Variants of a minibinder against a DUF370 domain-containing protein

The target was a DUF370 domain-containing protein from Bacillaceae.

Target sequence: MYVHAGEDMMIRSNEIIAILERETVEYSQEIQKFLQHKEDLIINLSNGDFKSLIITQPHIYFSPIASSTLKKRLLDMKDHELMI

Starting binder sequence: GLEPIPDLAARLVAERGAEQGIAPDNLRVEPIPPNFVFLSRREPGGRLVFAFRLNRQDEPALRAILPTLVDAFLDAFLALDERHRRIMERARQ

Here is the predicted structure of the unmutated complex.
Amino acid sequence: MYVHAGEDMMIRSNEIIAILERETVEYSQEIQKFLQHKEDLIINLSNGDFKSLIITQPHIYFSPIASSTLKKRLLDMKDHELMI
Amino acid sequence: GLEPIPDLAARLVAERGAEQGIAPDNLRVEPIPPNFVFLSRREPGGRLVFAFRLNRQDEPALRAILPTLVDAFLDAFLALDERHRRIMERARQ
Repeated sequence: MYVHAGEDMMIRSNEIIAILERETVEYSQEIQKFLQHKEDLIINLSNGDFKSLIITQPHIYFSPIASSTLKKRLLDMKDHELMI
Repeated sequence: GLEPIPDLAARLVAERGAEQGIAPDNLRVEPIPPNFVFLSRREPGGRLVFAFRLNRQDEPALRAILPTLVDAFLDAFLALDERHRRIMERARQ
């Protein structure tokens, strides 16, 4: 299953490790250190005004889609799959 | 066996939050079964970190990165809390 993450990019939902809100990224030195080690894996889907960071294996996406919107999209997919 | 991801995330947030002097009532850890954990701060405005398991309870990739994600969440929590206090103090002057 796929989630739209901005531009024409669709990301397989089972490859998503984490989604961070922009403010988490902006205010955390720990995530900045993490990103420094992953520079070659970063894909920027925003025009400099990103709203979320999507961590997958192997890529990291800067997305113009808010983390709350991505959460809702993922939860709507789970509802379709009959959650227990 | 291995501790379930939602329980591990909650434990890490609680332990590391306490080390940073963060009151437990200001942290929200919401498990969304079967595969999600939702982290937020209570006020002002929620901050979100998903710990998203790859459809398996014991996914090694998530376990490896989870402490980094928790630390990132707590860093942002403290920075935003300080920014909010500065805004409120300036408004009172």

All structures and effects on binding described here were computed, not measured.

The starting binder served as the template, and the first mutant had isoleucine in place of Phe50, a third-strand residue that only grazed the target's Ala18 and Ile19. The swap was predicted to be neutral and was not kept. Isoleucine packed against the target's Leu20 and Thr24, but contacts with its Lys78 and Glu21 were lost elsewhere, perhaps cancelling the gain.

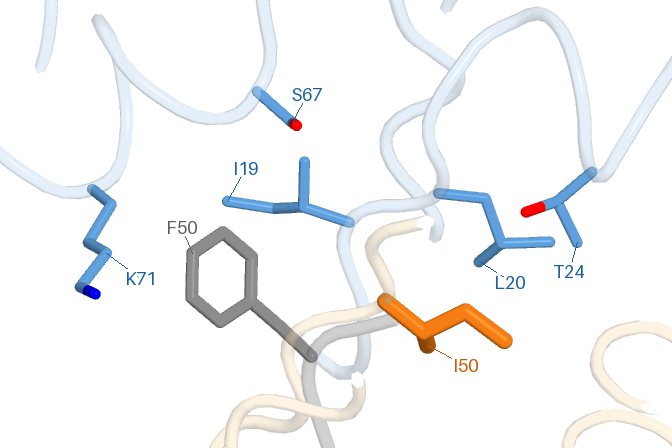
Isoleucine (orange) in place of Phe50 (gray), with target residues including Ile19, Leu20 and Thr24 in blue. Throughout, dashed lines are the polar contacts of just the one model drawn; only those that persist from model to model count as bonds in the text.

Histidine was tried in place of Arg47, which formed a salt bridge from the same strand to the target's Glu21. Predicted affinity decreased. The mutant could not be docked reliably, though a shorter, mostly uncharged histidine would be a poor partner in that bridge.

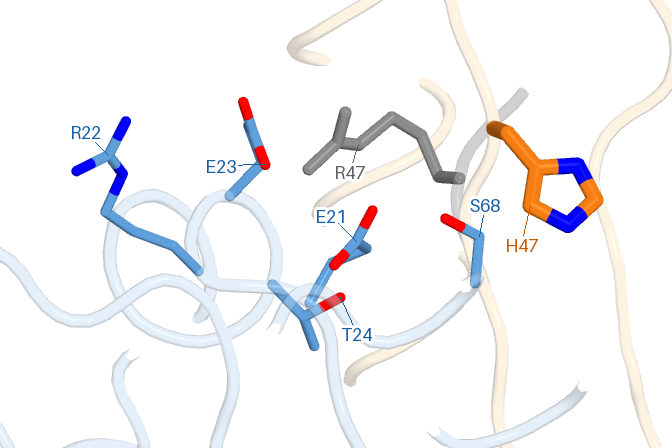
Histidine in place of Arg47, near the target's Glu21, Glu23 and Thr24.

On the binder's second helix, glycine in place of Ile65 was paired with valine in place of Leu80. Ile65 had rested on the target's Phe34 and Ile55, and Leu80 on its Glu23 and Tyr27. The pair scored below the template and gave no trustworthy pose. Glycine could have cost both packing and helix stability, but its effect was not isolated.

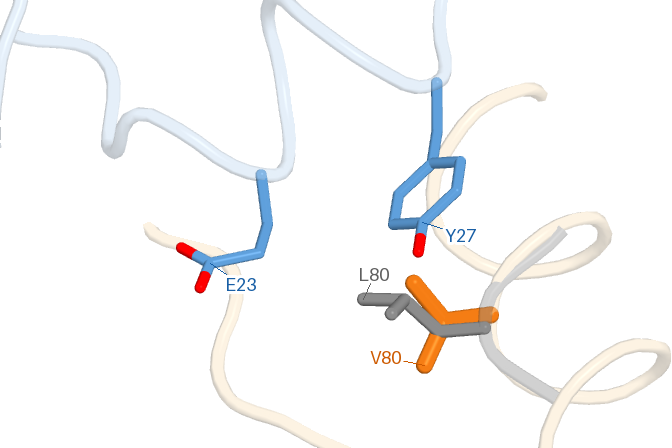
Valine in place of Leu80, beside the target's Glu23 and Tyr27.

Another mutant combined tyrosine in place of Arg47, the partner of the target's Glu21, with methionine in place of Phe52, which brushed the target's Ile17 and Ala18. Predicted affinity was essentially unchanged, and the template stayed. Methionine reached the target's Ile16 and Leu74 and paired its backbone with Ile17, possibly offsetting the salt bridge that tyrosine could not make.

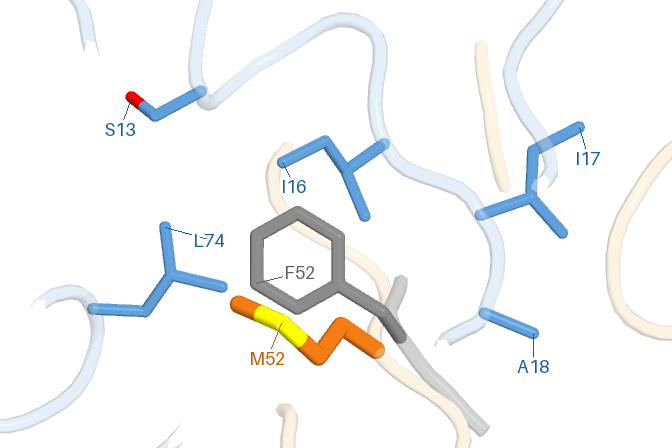
Methionine in place of Phe52, among the target's Ile16, Ile17, Ala18 and Leu74.

Tyrosine in place of Ile65 came together with leucine in place of Ala72, altering the helix where it met the target's Phe34 and Ile55 and, further along, its Ile31. This was predicted to be deleterious. No dependable complex emerged, so crowding by either larger side chain remained a conjecture.

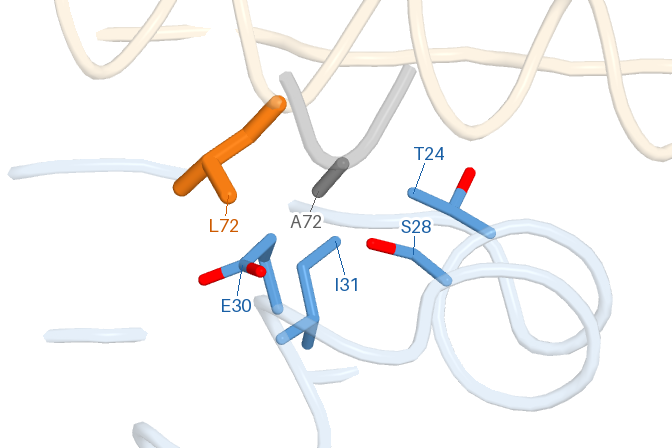
Leucine in place of Ala72, near the target's Ser28, Glu30 and Ile31.

Tyrosine in place of Ile65 was also combined with serine in place of Ala76, whose methyl group touched the target's Thr24. The mutant was expected to reduce affinity, and its placement was uncertain. The shared tyrosine was a natural suspect, although it was never tested alone.

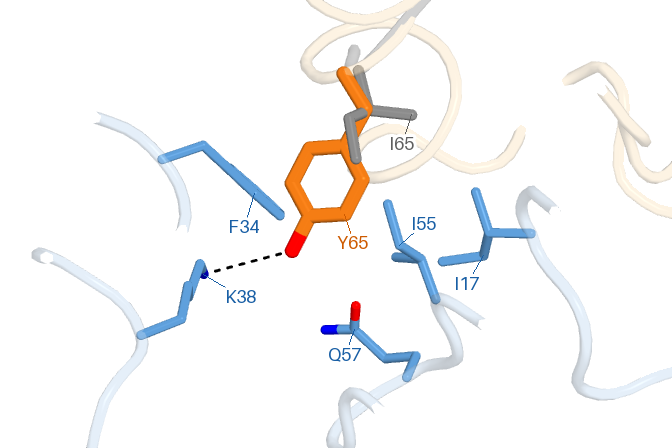
Tyrosine in place of Ile65, near the target's Ile17, Phe34 and Ile55.

Next came glutamine in place of Phe38 and leucine in place of Arg53. Phe38, on the second strand, lay against the target's Lys71, while Arg53, on the third, had no consistent partner. The pair was predicted to boost binding greatly and became the template. Gln38 hydrogen-bonded to the target's Lys71, and Leu53 packed against that lysine and the target's Ile19, with which it also paired backbones. The whole binder shifted, bringing its Ala61 onto the target's Ile17 and giving up contacts with the target's Lys78, along with the salt bridge from binder Arg47. Leucine probably suited this partly nonpolar site better than an arginine facing a lysine, but the credit belonged to both swaps together.

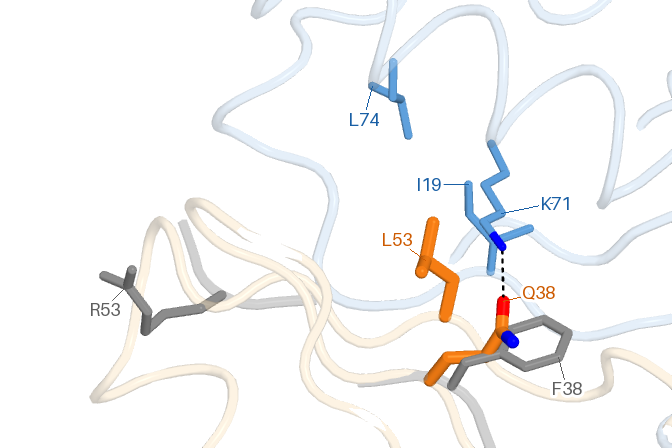
Leucine in place of Arg53 and glutamine in place of Phe38, with the old binder laid onto the new pose beside the target's Ile19, Lys71 and Leu74.

In the shifted pose, the binder's Phe52 sat on the target's Leu20 and Thr24. Isoleucine in place of Phe52 was predicted to be beneficial and was carried forward. It kept both partners, and the neighboring binder residue Ala51 gained a backbone hydrogen bond to the target's Glu21. Beta-branched side chains favor strands, so isoleucine may have steadied the pairing.

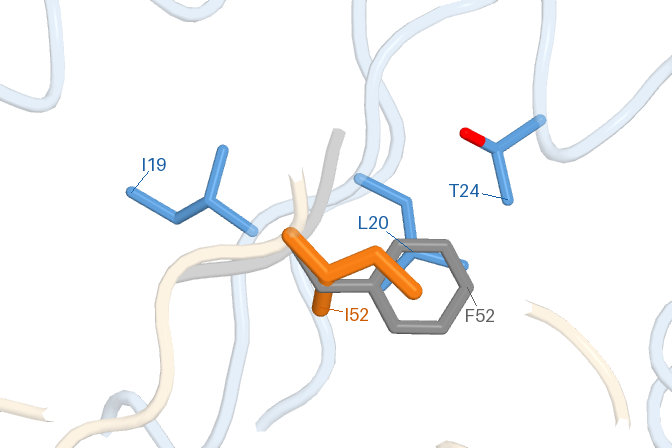
Isoleucine in place of Phe52, with the target's Ile19, Leu20 and Thr24.

Isoleucine was then put in place of Leu62, a second-helix residue touching the target's Ile17. This mutant scored below the template. The contact survived, but the binder's Ile65 moved off the target's Ile17 and onto its Phe34 and Ile55. These rearrangements did not clearly explain the result.

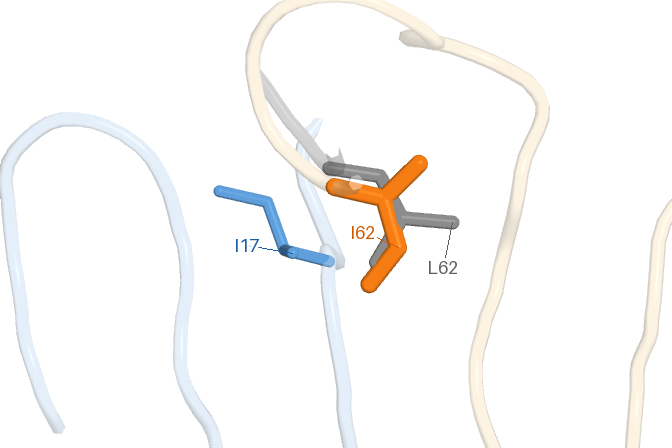
Isoleucine in place of Leu62, next to the target's Ile17.

Serine went in place of Leu54, a third-strand residue in only marginal contact with the target's Ile17 and Ala18. Predicted affinity decreased sharply. Serine paired its backbone with the target's Ile17, and more strand hydrogen bonds appeared, but the binder's Phe36 and Ile52 lost their packing against the target's Leu75 and Leu20, respectively. The leucine may have supported the binder's own core, a role that extra hydrogen bonds could not fill.

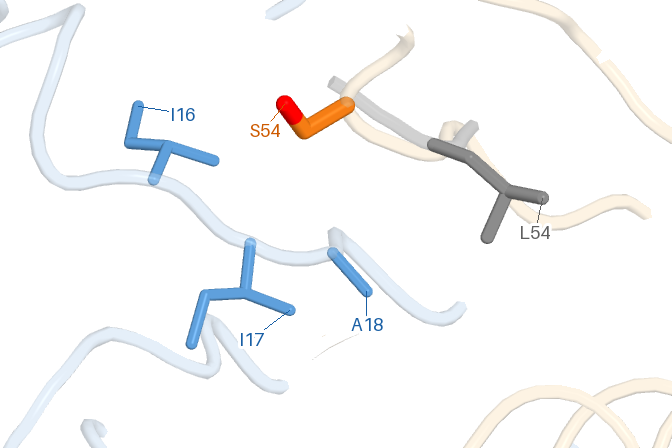
Serine in place of Leu54, alongside the target's Ile16, Ile17 and Ala18.

Lysine was tried in place of Ala72, which faced the target's Ile31. The swap was predicted to be strongly deleterious, and no reliable binding mode was found. A long, charged side chain was probably hard to accommodate where the helix lay so close to the target.

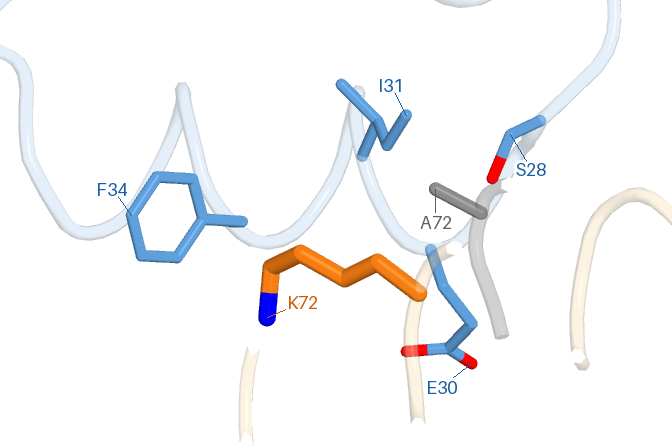
Lysine in place of Ala72, near the target's Glu30, Ile31 and Phe34.

Histidine in place of Ala72 changed the same contact with the target's Ile31. It was predicted to diminish binding. The ring kept that contact, reached the target's Leu20 and Val25, and hydrogen-bonded to its Thr24 and Ser28. However, the binder's Ile52 came off the target's Thr24, and its Leu53 off the target's Ile19, suggesting that bulk here disturbed the strand's packing.

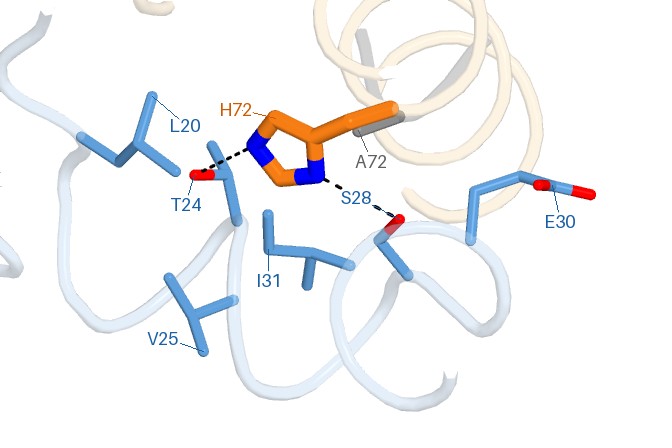
Histidine in place of Ala72, among the target's Leu20, Thr24, Ser28 and Ile31.

In the loop before the second helix, alanine went in place of Asp58, which scarcely reached the target's Asn14. The swap was expected to enhance affinity, and this mutant became the template. Alanine settled against the target's Ile17, a nonpolar surface likely to prefer a methyl group to a carboxylate. Farther away, the binder's Arg41 gained salt bridges to the target's Glu21 and Glu23 and a hydrogen bond to its Thr24, although the binder's Ala51, Asn55 and Asp75 gave up contacts.

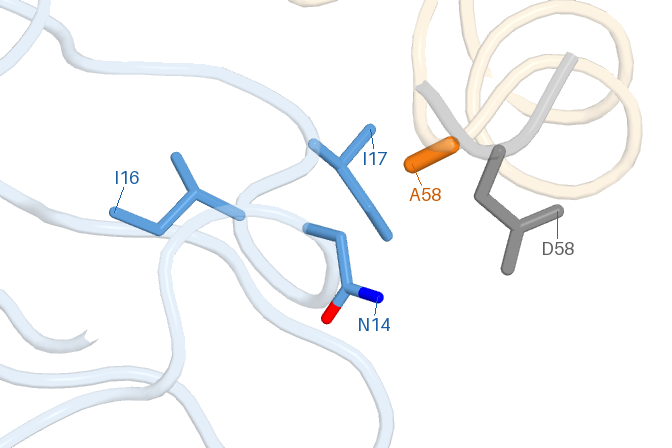
Alanine in place of Asp58, with the target's Asn14, Ile16 and Ile17.

Valine in place of Leu80, which touched the target's Glu23 and Tyr27, was now tried alone. It scored about level with the template and was not retained. Valine still met Tyr27, while the binder's Arg83 lost its hydrogen bond to that residue. This tolerance hinted that glycine had been the liability in the earlier pair, though the template had since changed.

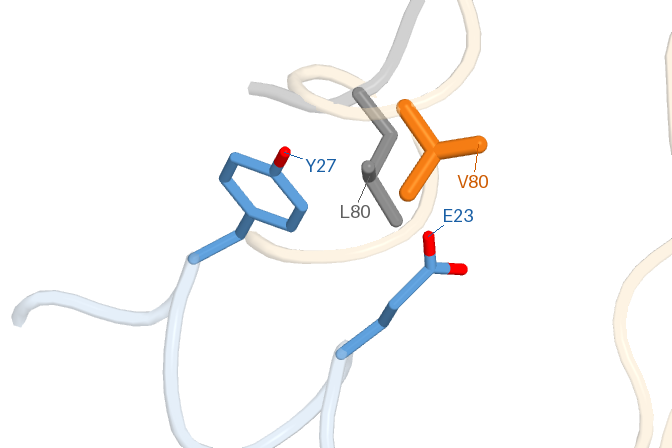
Valine in place of Leu80, facing the target's Glu23 and Tyr27.

Midway along the helix, isoleucine went in place of Thr68, which leaned on the target's Phe34. This was expected to reduce affinity. Isoleucine touched the same ring, and the binder's Asp75 regained a hydrogen bond to the target's Ser28, so the contacts offered no explanation.

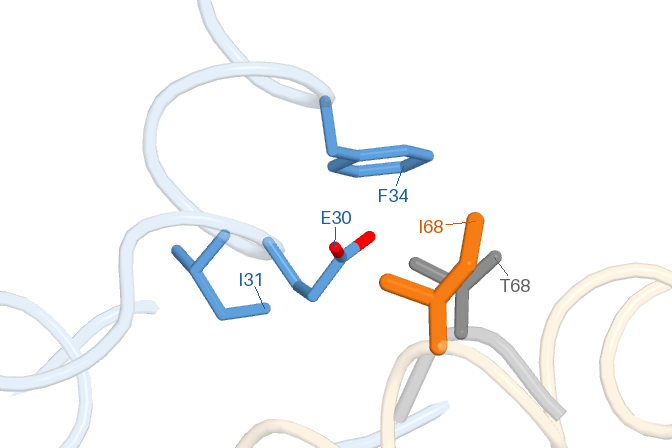
Isoleucine in place of Thr68, near the target's Glu30, Ile31 and Phe34.

Tyrosine in place of Leu53 was combined with methionine in place of Arg83. Leu53 had packed against the target's Ile19 and Lys71, and Arg83 had lain against and hydrogen-bonded to its Tyr27. The mutant scored far below the template. Tyrosine kept the backbone pairing but exchanged side-chain contact with the target's Ile19 for its Ser67, and methionine touched Tyr27 without the hydrogen bond. The binder also lost the Gln38 hydrogen bond and the Arg41 salt bridges. The ring may have been too large for the site, but either swap could have contributed.

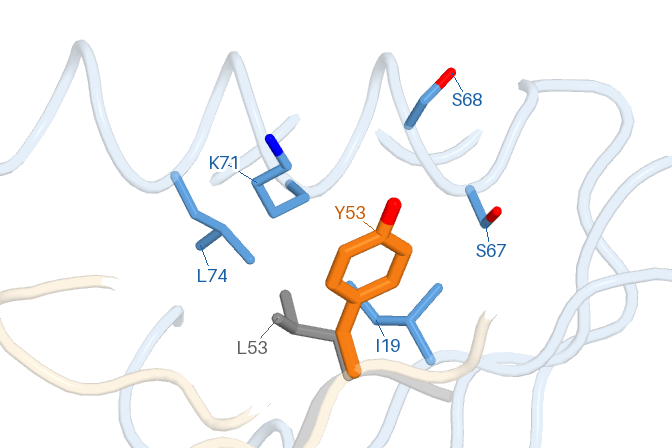
Tyrosine in place of Leu53, among the target's Ile19, Ser67 and Lys71.

The best design overall had glutamine in place of Phe38, isoleucine in place of Phe52, leucine in place of Arg53 and alanine in place of Asp58. It scored far above the start, and its interface was modelled with confidence.

Its sequence was: GLEPIPDLAARLVAERGAEQGIAPDNLRVEPIPPNFVQLSRREPGGRLVFAILLNRQAEPALRAILPTLVDAFLDAFLALDERHRRIMERARQ

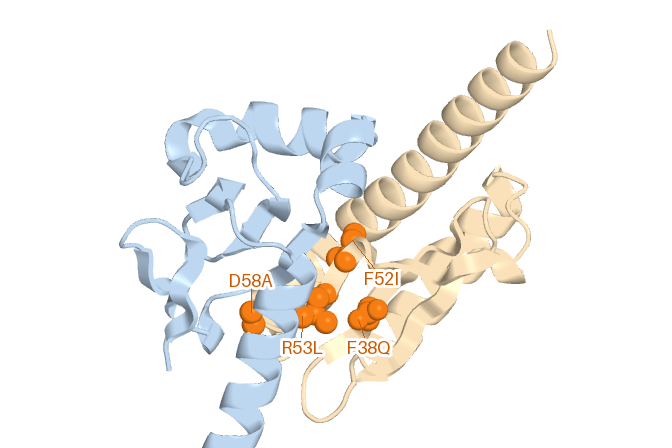
The final complex, with the target pale blue, the binder pale orange and the side chains that differ from the start as orange spheres.

The predictions favored a binder strand paired with the backbone of the target's Ile17, Ile19 and Glu21, with aliphatic side chains at binder positions 52 and 53 covering the target's Leu20, Thr24, Ile19 and Lys71. Around that strand, the favored design offered glutamine at 38 to the target's Lys71 and arginine at 41 to its Glu21 and Glu23, while binder Ile32 and Phe36 covered the target's Leu74 and Leu75 patch. A small nonpolar residue at 58 joined binder Ala61, Leu62 and Ile65 around the target's Ile17, and the rest of the helix ran across the target's Phe34, Ile31 and Tyr27.

Along that binder helix, the predictions preferred alanine at 72 to lysine or histidine, disfavored isoleucine at 62 and 68, and tolerated valine at 80. They argued strongly against serine at 54 and, less certainly because the swaps came in pairs, against tyrosine at 53 and glycine or tyrosine at 65. Added hydrogen bonds were generally not favored when they came at the expense of the strand's nonpolar packing.